Designing a minibinder against a Prevotella intermedia DUF4359 protein

A surface that mixes greasy and charged side chains poses a chemical problem: a binder must cover the nonpolar parts without stranding polar groups away from water or a partner. The site considered here, on the DUF4359 domain-containing protein from Prevotella intermedia, was such a surface, built from helices and loops. All structures and outcomes below were computed with a structural model, so they are plausible predictions that no experiment has checked.

Target sequence: MGTKMKILLRLLFLFIPFTLQAQSDWVKEAKGVALCECIKQMNMLADSTTVIIKDYSISYFIQMTDLPPQLTMEVVAYVKEHYKDYISIPQEIGGNMIGLSCWEFYHSKALDDNIRKIVSRYKPVRISKGRTNKRQKHK

Starting design, a minibinder of 78 residues: GVKHSWPVELPEDDMYVWIWVDEEGDPLVVVRMPKKKPIDIITEYTPEEIRITIRTKKFVYIFIISPEGELEVIEIPR

Structure prediction before any mutation:
């Protein structure tokens, strides 16, 4: 094991913590998006008589993140496809369990696995702005 | 899937806005700017339109999306 190998291992060690922190931050932010979207979707199911959504959490939370916009869209799409798996059986006295249901969704292994898969497709962080806009041409 | 999408660059502080509308008519709005600032984002919709209001310290931006998928942007100084 030569001196060049020891130097290379030190450089990798310094780079690895920085890379892991950036990926962990995005996973955490993406799960926050998923939680807020779950709450939005379940509220929309519970209140079929109103067309105005009064929980602004998803709109505000997204702006607090550093996620690529396309990553955010993929997370929202995943939630819309899967949130119904966490709808609890209605209580006999009526009402909802949105908070508990979305907490279970937020902590699920399935969400964690899929969020990490989505996030992994957006590395490195400094992807060209032009390349990240391909999905905006769907119209 | 996505039914409509618009990238919009606003004149204020290099703000860039992505708006997607899915096939159910649900909007998604993502705002990015070089230096994060306090902004408010409010989404309202009726049978006639989707209205997204973005408030900054300097302006109110109103994005109006018709049922046909046409986007209008109105900029109002504060």
């Amino acid at each position: 094991m030569g001196t060049k190998m020891k130097i290379l291992l030190r450089l990798l060690f310094l780079f690895i913590p920085f890379t892991l922190q950036a990926q962990s931050d995005w996973v955490k932010e993406a799960k926050g998006v998923a939680l807020c979207e779950c709450i939005k979707q379940m509220n929309m199911l519970a209140d079929s008589t109103t067309v105005i959504i009064k929980d602004y959490s998803i709109s505000y939370f997204i702006q607090m993140t550093d996620l690529p916009p396309q990553l955010t869209m993929e997370v929202v799409a995943y939630v819309k496809e899967h949130y119904k798996d966490y709808i609890s059986i209605p209580q006999e006295i009526g009402g909802n369990m949105i908070g508990l249901s979305c907490w279970e969704f937020y902590h699920s292994k399935a969400l964690d696995d899929n969020i990490r898969k989505i996030v992994s497709r957006y590395k490195p962080v400094r992807i060209s702005k032009g390349r990240t806009n391909k999905r905006q041409k769907h119209k | 899937g996505v039914k409509h999408s618009w990238p919009v660059e606003l004149p204020e502080d290099d703000m860039y806005v992505w708006i997607w509308v899915d096939e159910e008519g649900d909007p998604l709005v993502v705002v990015r700017m070089p230096k994060k600032k306090p902004i408010d984002i409010i989404t309202e919709y009726t049978p006639e339109e989707i209205r997204i209001t973005i408030r900054t310290k300097k302006f109110v931006y109103i994005f109006i999306i018709s049922p046909e998928g046409e986007l209008e942007v109105i900029e109002i100084p504060r």

The binder met the target mainly with its strands. Binder Trp18, Trp20, Leu28 and Val30 covered a nonpolar patch formed by target Ile62, Pro69, Met73 and Val76, while binder Asp22 and Asp26 made salt bridges with target Lys80. A binder loop and the fourth strand ran past target Gln63, Tyr60 and Ser59 toward Ile53. Each variant was made from, and compared with, the best design so far, called the parent.

Pro7→Glu, in the binder's first strand, scored far above the starting design. The proline had no stable contact with the target, and the glutamate only grazed target Thr132 and Asn133. The binder shifted, and its Tyr45 left target Ile53. These contacts hardly explain so large a gain. Proline lacks the backbone NH used in strand pairing, so replacing it may have favored the binder's own sheet. This variant became the parent.

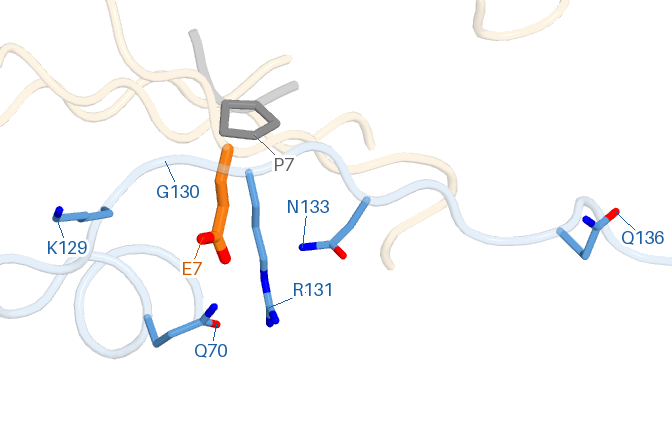
Pro7→Glu near target Gln70, Arg131, Asn133 and Gln136, with the old side chain in gray, the new one in orange and target residues in blue. These views use one predicted model apiece and draw its polar contacts as dashes; some don't hold up in repeat predictions, and the text doesn't count them.

Pro27→Ile/Ile39→Val, in the third strand and the following loop, left predicted affinity about the same. Binder position 27 lost a faint contact with target Lys40, and position 39 traded packing against target Gln63 for a backbone hydrogen bond to it. Binder Pro38 settled against target Tyr60, Gln63 and Met64, but binder Asp26 lost its links to target Lys40 and Gln41. Gains and losses may have cancelled, and the parent was kept.

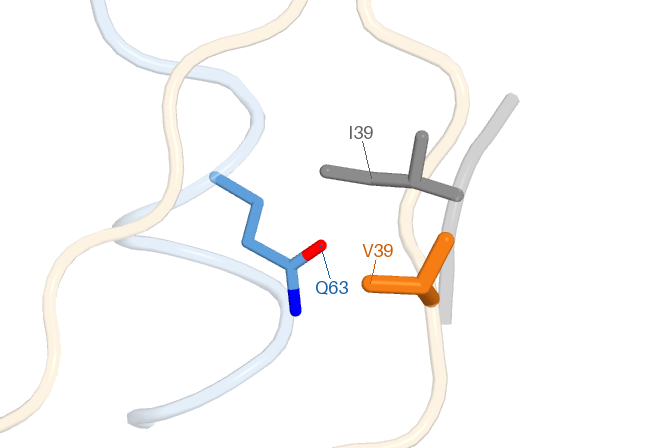
Ile39→Val beside target Gln63.

Asp40→Met, in the same loop, scored level with the parent. The aspartate had rested against target Tyr60 and hydrogen-bonded to it, whereas methionine only brushed that residue. Binder Lys36 also lost hydrogen bonds to the target backbone, while binder Tyr45 regained target Ile53. The bond to Tyr60 therefore seemed dispensable, perhaps because water can satisfy a tyrosine hydroxyl nearly as well. The edit was not retained.

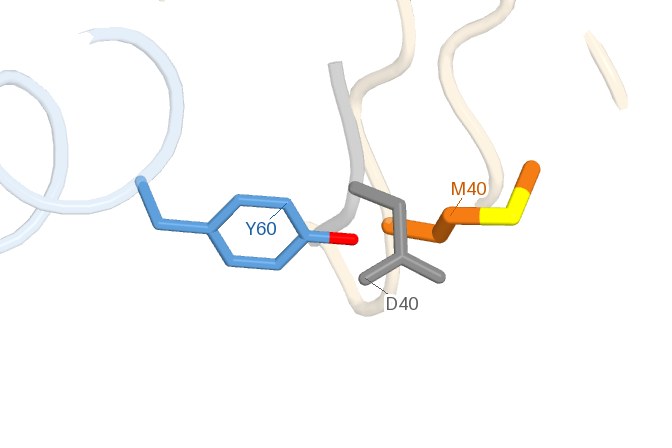
Asp40→Met beside target Tyr60.

With Trp18→Tyr/Trp20→Phe, in the second strand, predicted affinity was essentially unchanged. The smaller rings kept the same target partners: Pro69 for position 18, and Pro69, Gln70 and Met73 for position 20. The binder moved, gaining loop contacts with target Tyr60 and Met64 while its Asp26 parted from target Lys40 and Gln41. Aromatic rings other than tryptophan apparently sufficed on this patch, but the parent stayed.

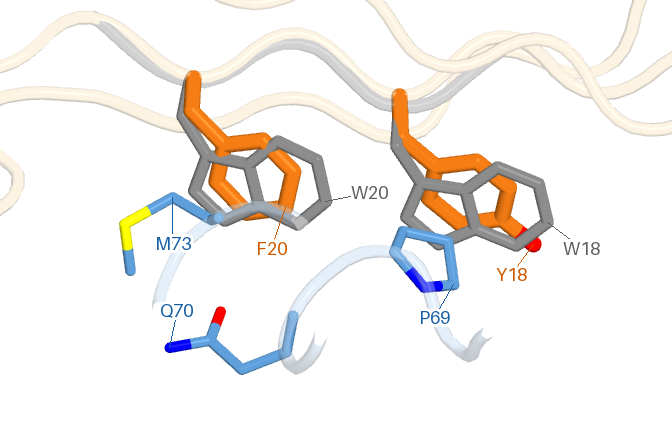
Trp18→Tyr/Trp20→Phe with target Pro69, Gln70 and Met73, the old binder superimposed on the new pose.

Asp26→Asn, in the third strand, scored below the parent and was dropped. The aspartate had formed salt bridges with target Lys40 and Lys80 and a hydrogen bond with target Gln41, despite lying near the like charge of target Glu37. Asparagine kept only a glancing contact with Lys80. Because the amide has nearly the shape of the carboxylate but is neutral, the comparison suggested that the negative charge mattered.

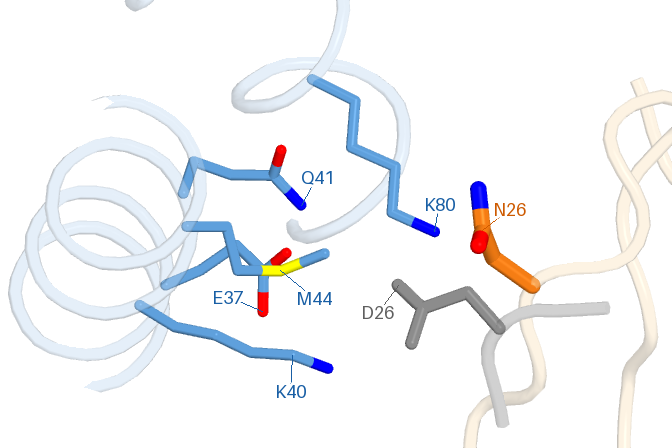
Asp26→Asn among target Glu37, Lys40, Gln41, Met44 and Lys80.

Ile39→Val, this time alone, increased predicted affinity. The loop residue again exchanged packing against target Gln63 for a backbone hydrogen bond. As the pose adjusted, binder Pro38 met target Tyr60 and Gln63, and binder Glu44 met target Ile52, although binder Arg32 and Lys36 lost hydrogen bonds to target Thr65 and Gln63, respectively. The shorter side chain may have let the loop seat better. The result also implied that Pro27→Ile had offset this benefit in the earlier pair. Val39 was carried forward.

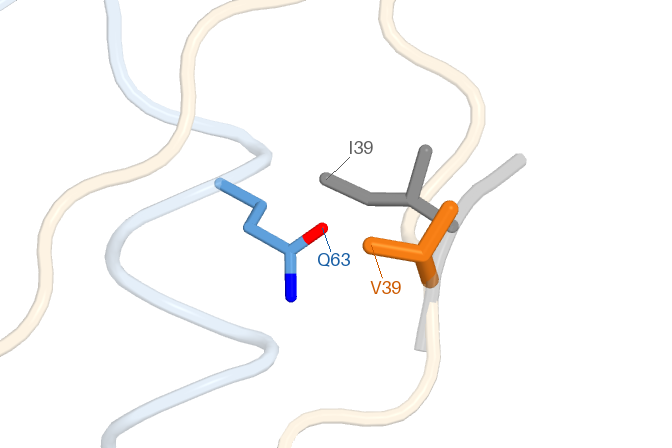
Ile39→Val as a single edit, with target Gln63.

Predicted affinity fell steeply with Asp26→Met. Methionine lay against target Met44 but gave up the salt bridges to target Lys40 and Lys80 and the hydrogen bond to Gln41. Packing was lost farther away too, where binder Leu28, Ile41 and Glu44 left target Thr72, Ser59 and Ile52, respectively. A nonpolar contact seemed a poor substitute for the charged network, and the parent stood.

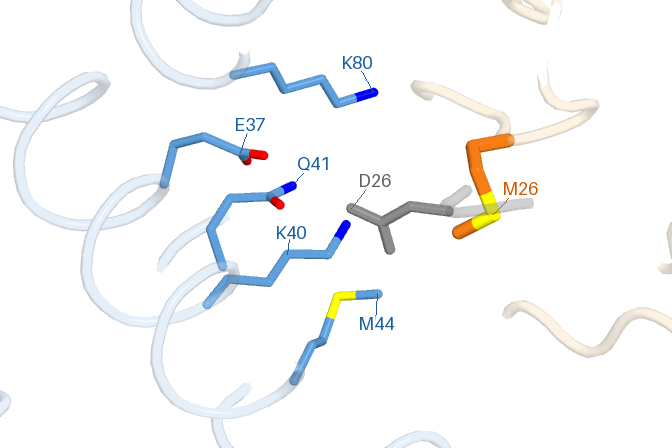
Asp26→Met with target Glu37, Lys40, Gln41, Met44 and Lys80.

Asp26→Lys, a charge reversal, scored far below the parent and was set aside. In place of the aspartate's polar bonds, lysine made only marginal contact with target Met44 and Lys80, and the binder shifted. Target Glu37 might have offered a salt bridge, but none appeared. Target Lys40 and Lys80 probably dominated this spot and repelled another positive charge.

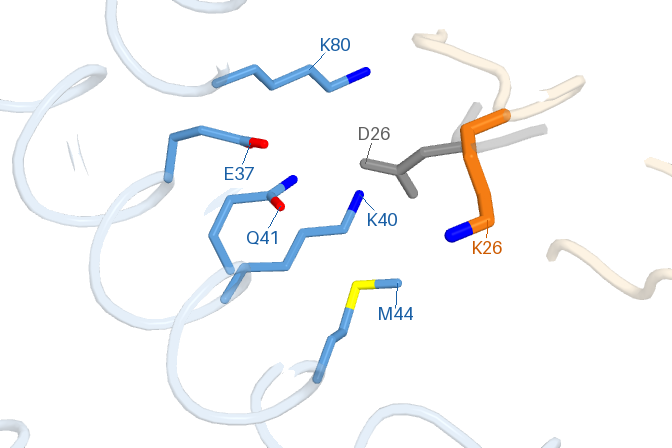
Asp26→Lys with target Glu37, Lys40, Gln41, Met44 and Lys80.

Leu28→Arg, in the third strand, was expected to hurt binding badly. Leucine had nestled among target Thr72, Met73 and Val76. Arginine retained Met73 and Val76 and formed a salt bridge with target Glu37, but its charge came close to target Lys40 and Lys80. The pose changed, and binder Asp26 lost its bonds to target Lys40 and Gln41. The new salt bridge apparently could not repay the disturbance around it, so leucine stayed.

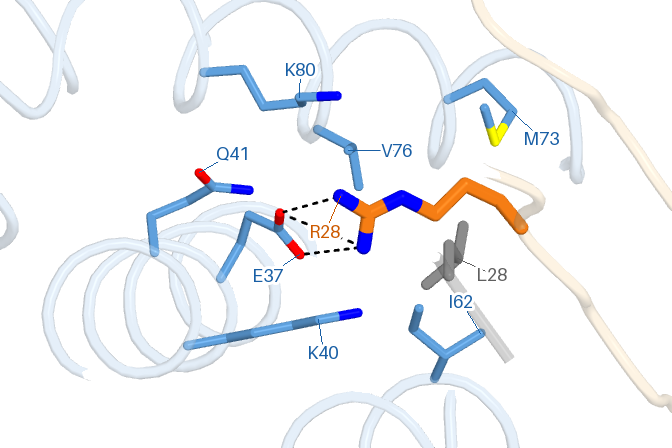
Leu28→Arg amid target Glu37, Lys40, Met73, Val76 and Lys80.

Ser5→Glu, in the first strand, made no appreciable difference to predicted affinity. Neither residue held a lasting contact with the target, so the added charge had no evident partner. The parent was unchanged.

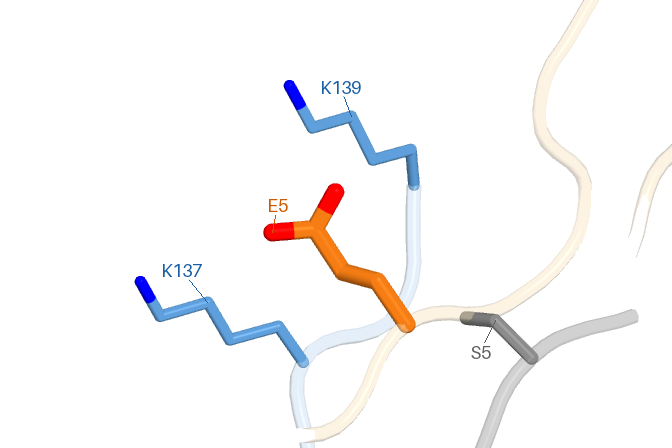
Ser5→Glu with target Lys137 and Lys139.

For Asp26→Leu, predicted affinity decreased sharply. Leucine is branched like aspartate but nonpolar, and it merely skimmed target Met44, with the bonds to target Lys40, Gln41 and Lys80 gone. The same distant packing was lost as with methionine. Neutral polar, positive and nonpolar replacements had all scored below aspartate, which pointed to its carboxylate as an anchor for the interface. Asp26 was kept.

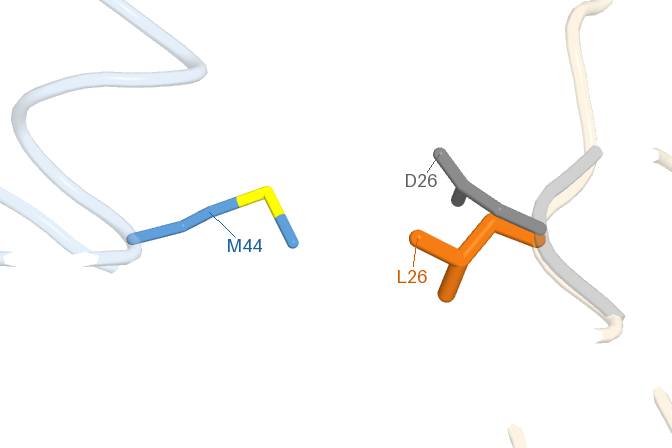
Asp26→Leu beside target Met44, the old binder superimposed on the new pose.

Leu10→Asp/Tyr16→Arg, in the first and second strands, scored above the parent. Neither position had a persistent target contact before or after. Elsewhere, binder Thr43 and Tyr45 gained packing against target Ile53 and Met44, respectively, while binder Lys36 lost its salt bridge with target Asp66. The benefit was presumably indirect, and it could not be assigned to either edit alone. Both passed into the new parent.

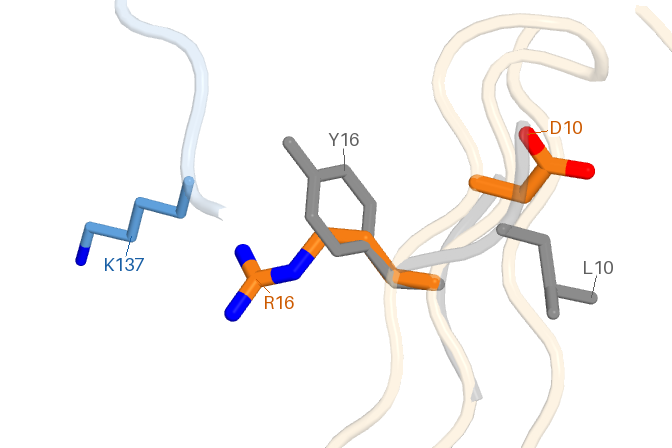
Leu10→Asp/Tyr16→Arg with target Lys137.

Ser5→Glu, repeated on this parent, scored about even with it. Where serine had been unengaged, glutamate now lay against target Lys139, forming a salt bridge and a hydrogen bond between backbones. Binder Glu7 also paired its backbone with that of target Lys137. These partners sat at the very end of the target chain, where the cost of ordering a possibly mobile tail may have cancelled the gain. The edit was not adopted.

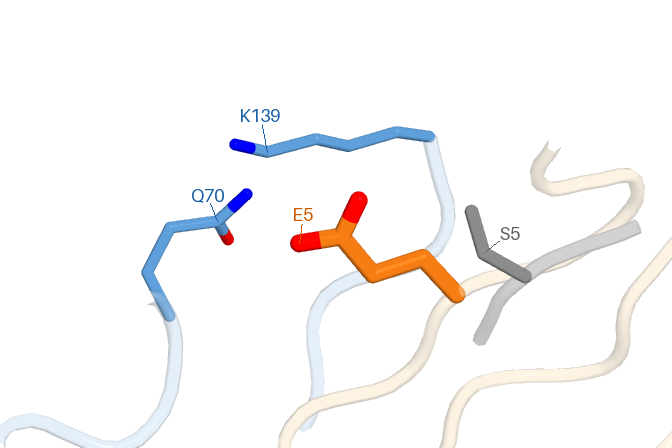
Ser5→Glu with target Gln70 and Lys139.

Pro38→Met/Val39→Met, in the loop before the fourth strand, brought a large decrease in predicted affinity. Binder Met38 lost the proline's contacts with target Tyr60 and Gln63, and binder Met39 only brushed Tyr60, without the backbone bond to Gln63. Binder Val29 and Val31 engaged Gln63 instead, while binder Thr43 lost its backbone pairing with target Ile53. Long, flexible side chains may have upset a compact loop, though the separate effects of the edits were unresolved. Both were discarded.

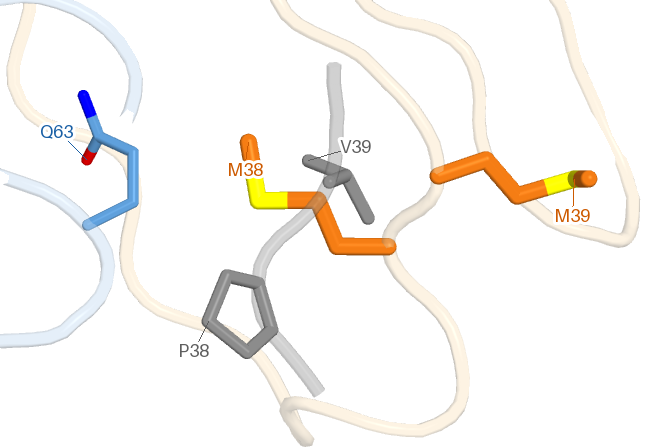
Pro38→Met/Val39→Met near target Gln63, the old binder superimposed on the new pose.

Val2→Gly/Val30→Ala scored far below the parent and was not pursued. Near the binder's N terminus, glycine lost the valine's contact with target Met73. In the third strand, Val30 had fitted against target Ile62 and Pro69, whereas alanine scarcely reached Ile62. Binder Tyr45 also left target Met44. Both edits removed carbon from the nonpolar patch, a likely cause of the decline, but neither was tested alone.

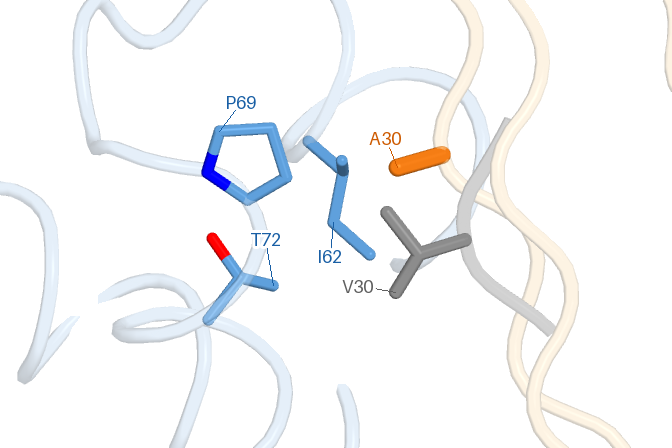
Val30→Ala with target Ile62, Pro69 and Thr72.

Leu28→Val/Tyr45→Met, in the third and fourth strands, was expected to hurt binding greatly. The shorter valine kept target Val76 but no longer reached Thr72 or Met73. Binder Tyr45 had leaned on target Met44 and Ile53 and paired its backbone with target Val51, and methionine held none of these. Binder Asp26 also lost its hydrogen bond to target Gln41. Lost packing at either edited position, or both, could have been responsible, and the parent remained.

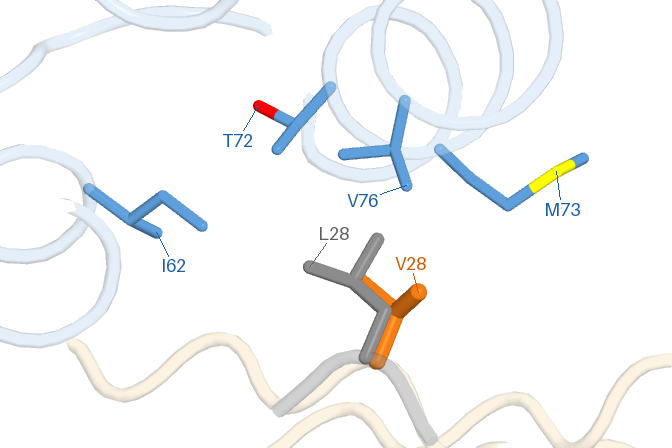
Leu28→Val with target Ile62, Thr72, Met73 and Val76.

The best design overall carried Pro7→Glu/Leu10→Asp/Tyr16→Arg/Ile39→Val. It scored far above the start, and its interface was predicted with confidence.

Final sequence: GVKHSWEVEDPEDDMRVWIWVDEEGDPLVVVRMPKKKPVDIITEYTPEEIRITIRTKKFVYIFIISPEGELEVIEIPR

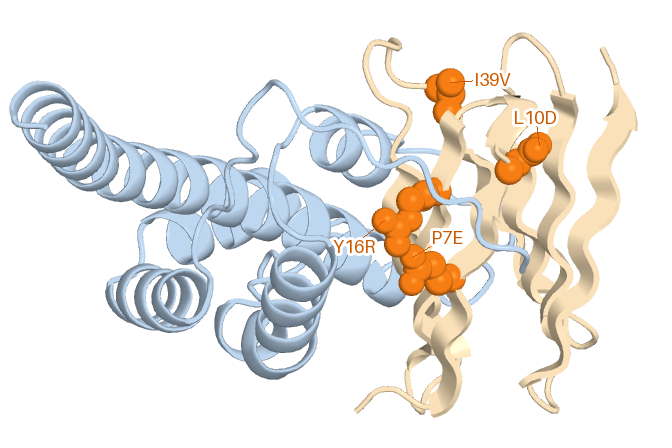
The whole final complex, with the target in pale blue, the binder in pale orange and side chains that differ from the start as orange spheres.

Against this target, the predictions favored an aspartate at binder position 26, reaching target Lys40, Gln41 and Lys80, next to good nonpolar coverage of target Ile62, Pro69, Met73 and Val76. Binder Leu28 and Val30 supplied that coverage along with Val2 and aromatic rings at 18 and 20, where tyrosine and phenylalanine were tolerated together. They also favored a compact binder loop, with Pro38 and Val39 beside target Gln63, and a fourth strand whose Thr43 and Tyr45 paired with the backbone of target Ile53 and Val51. Away from the main contacts, glutamate was preferred to proline at binder position 7, and Asp10 with Arg16 was favored as a pair.

The models argued against removing the negative charge at binder position 26 or placing a positive one at 26 or 28. On the evidence of paired edits, they also disfavored shrinking the side chains over the nonpolar patch, putting long ones at 38 and 39, and giving up Tyr45. Extra contacts with the target's tail brought no predicted benefit.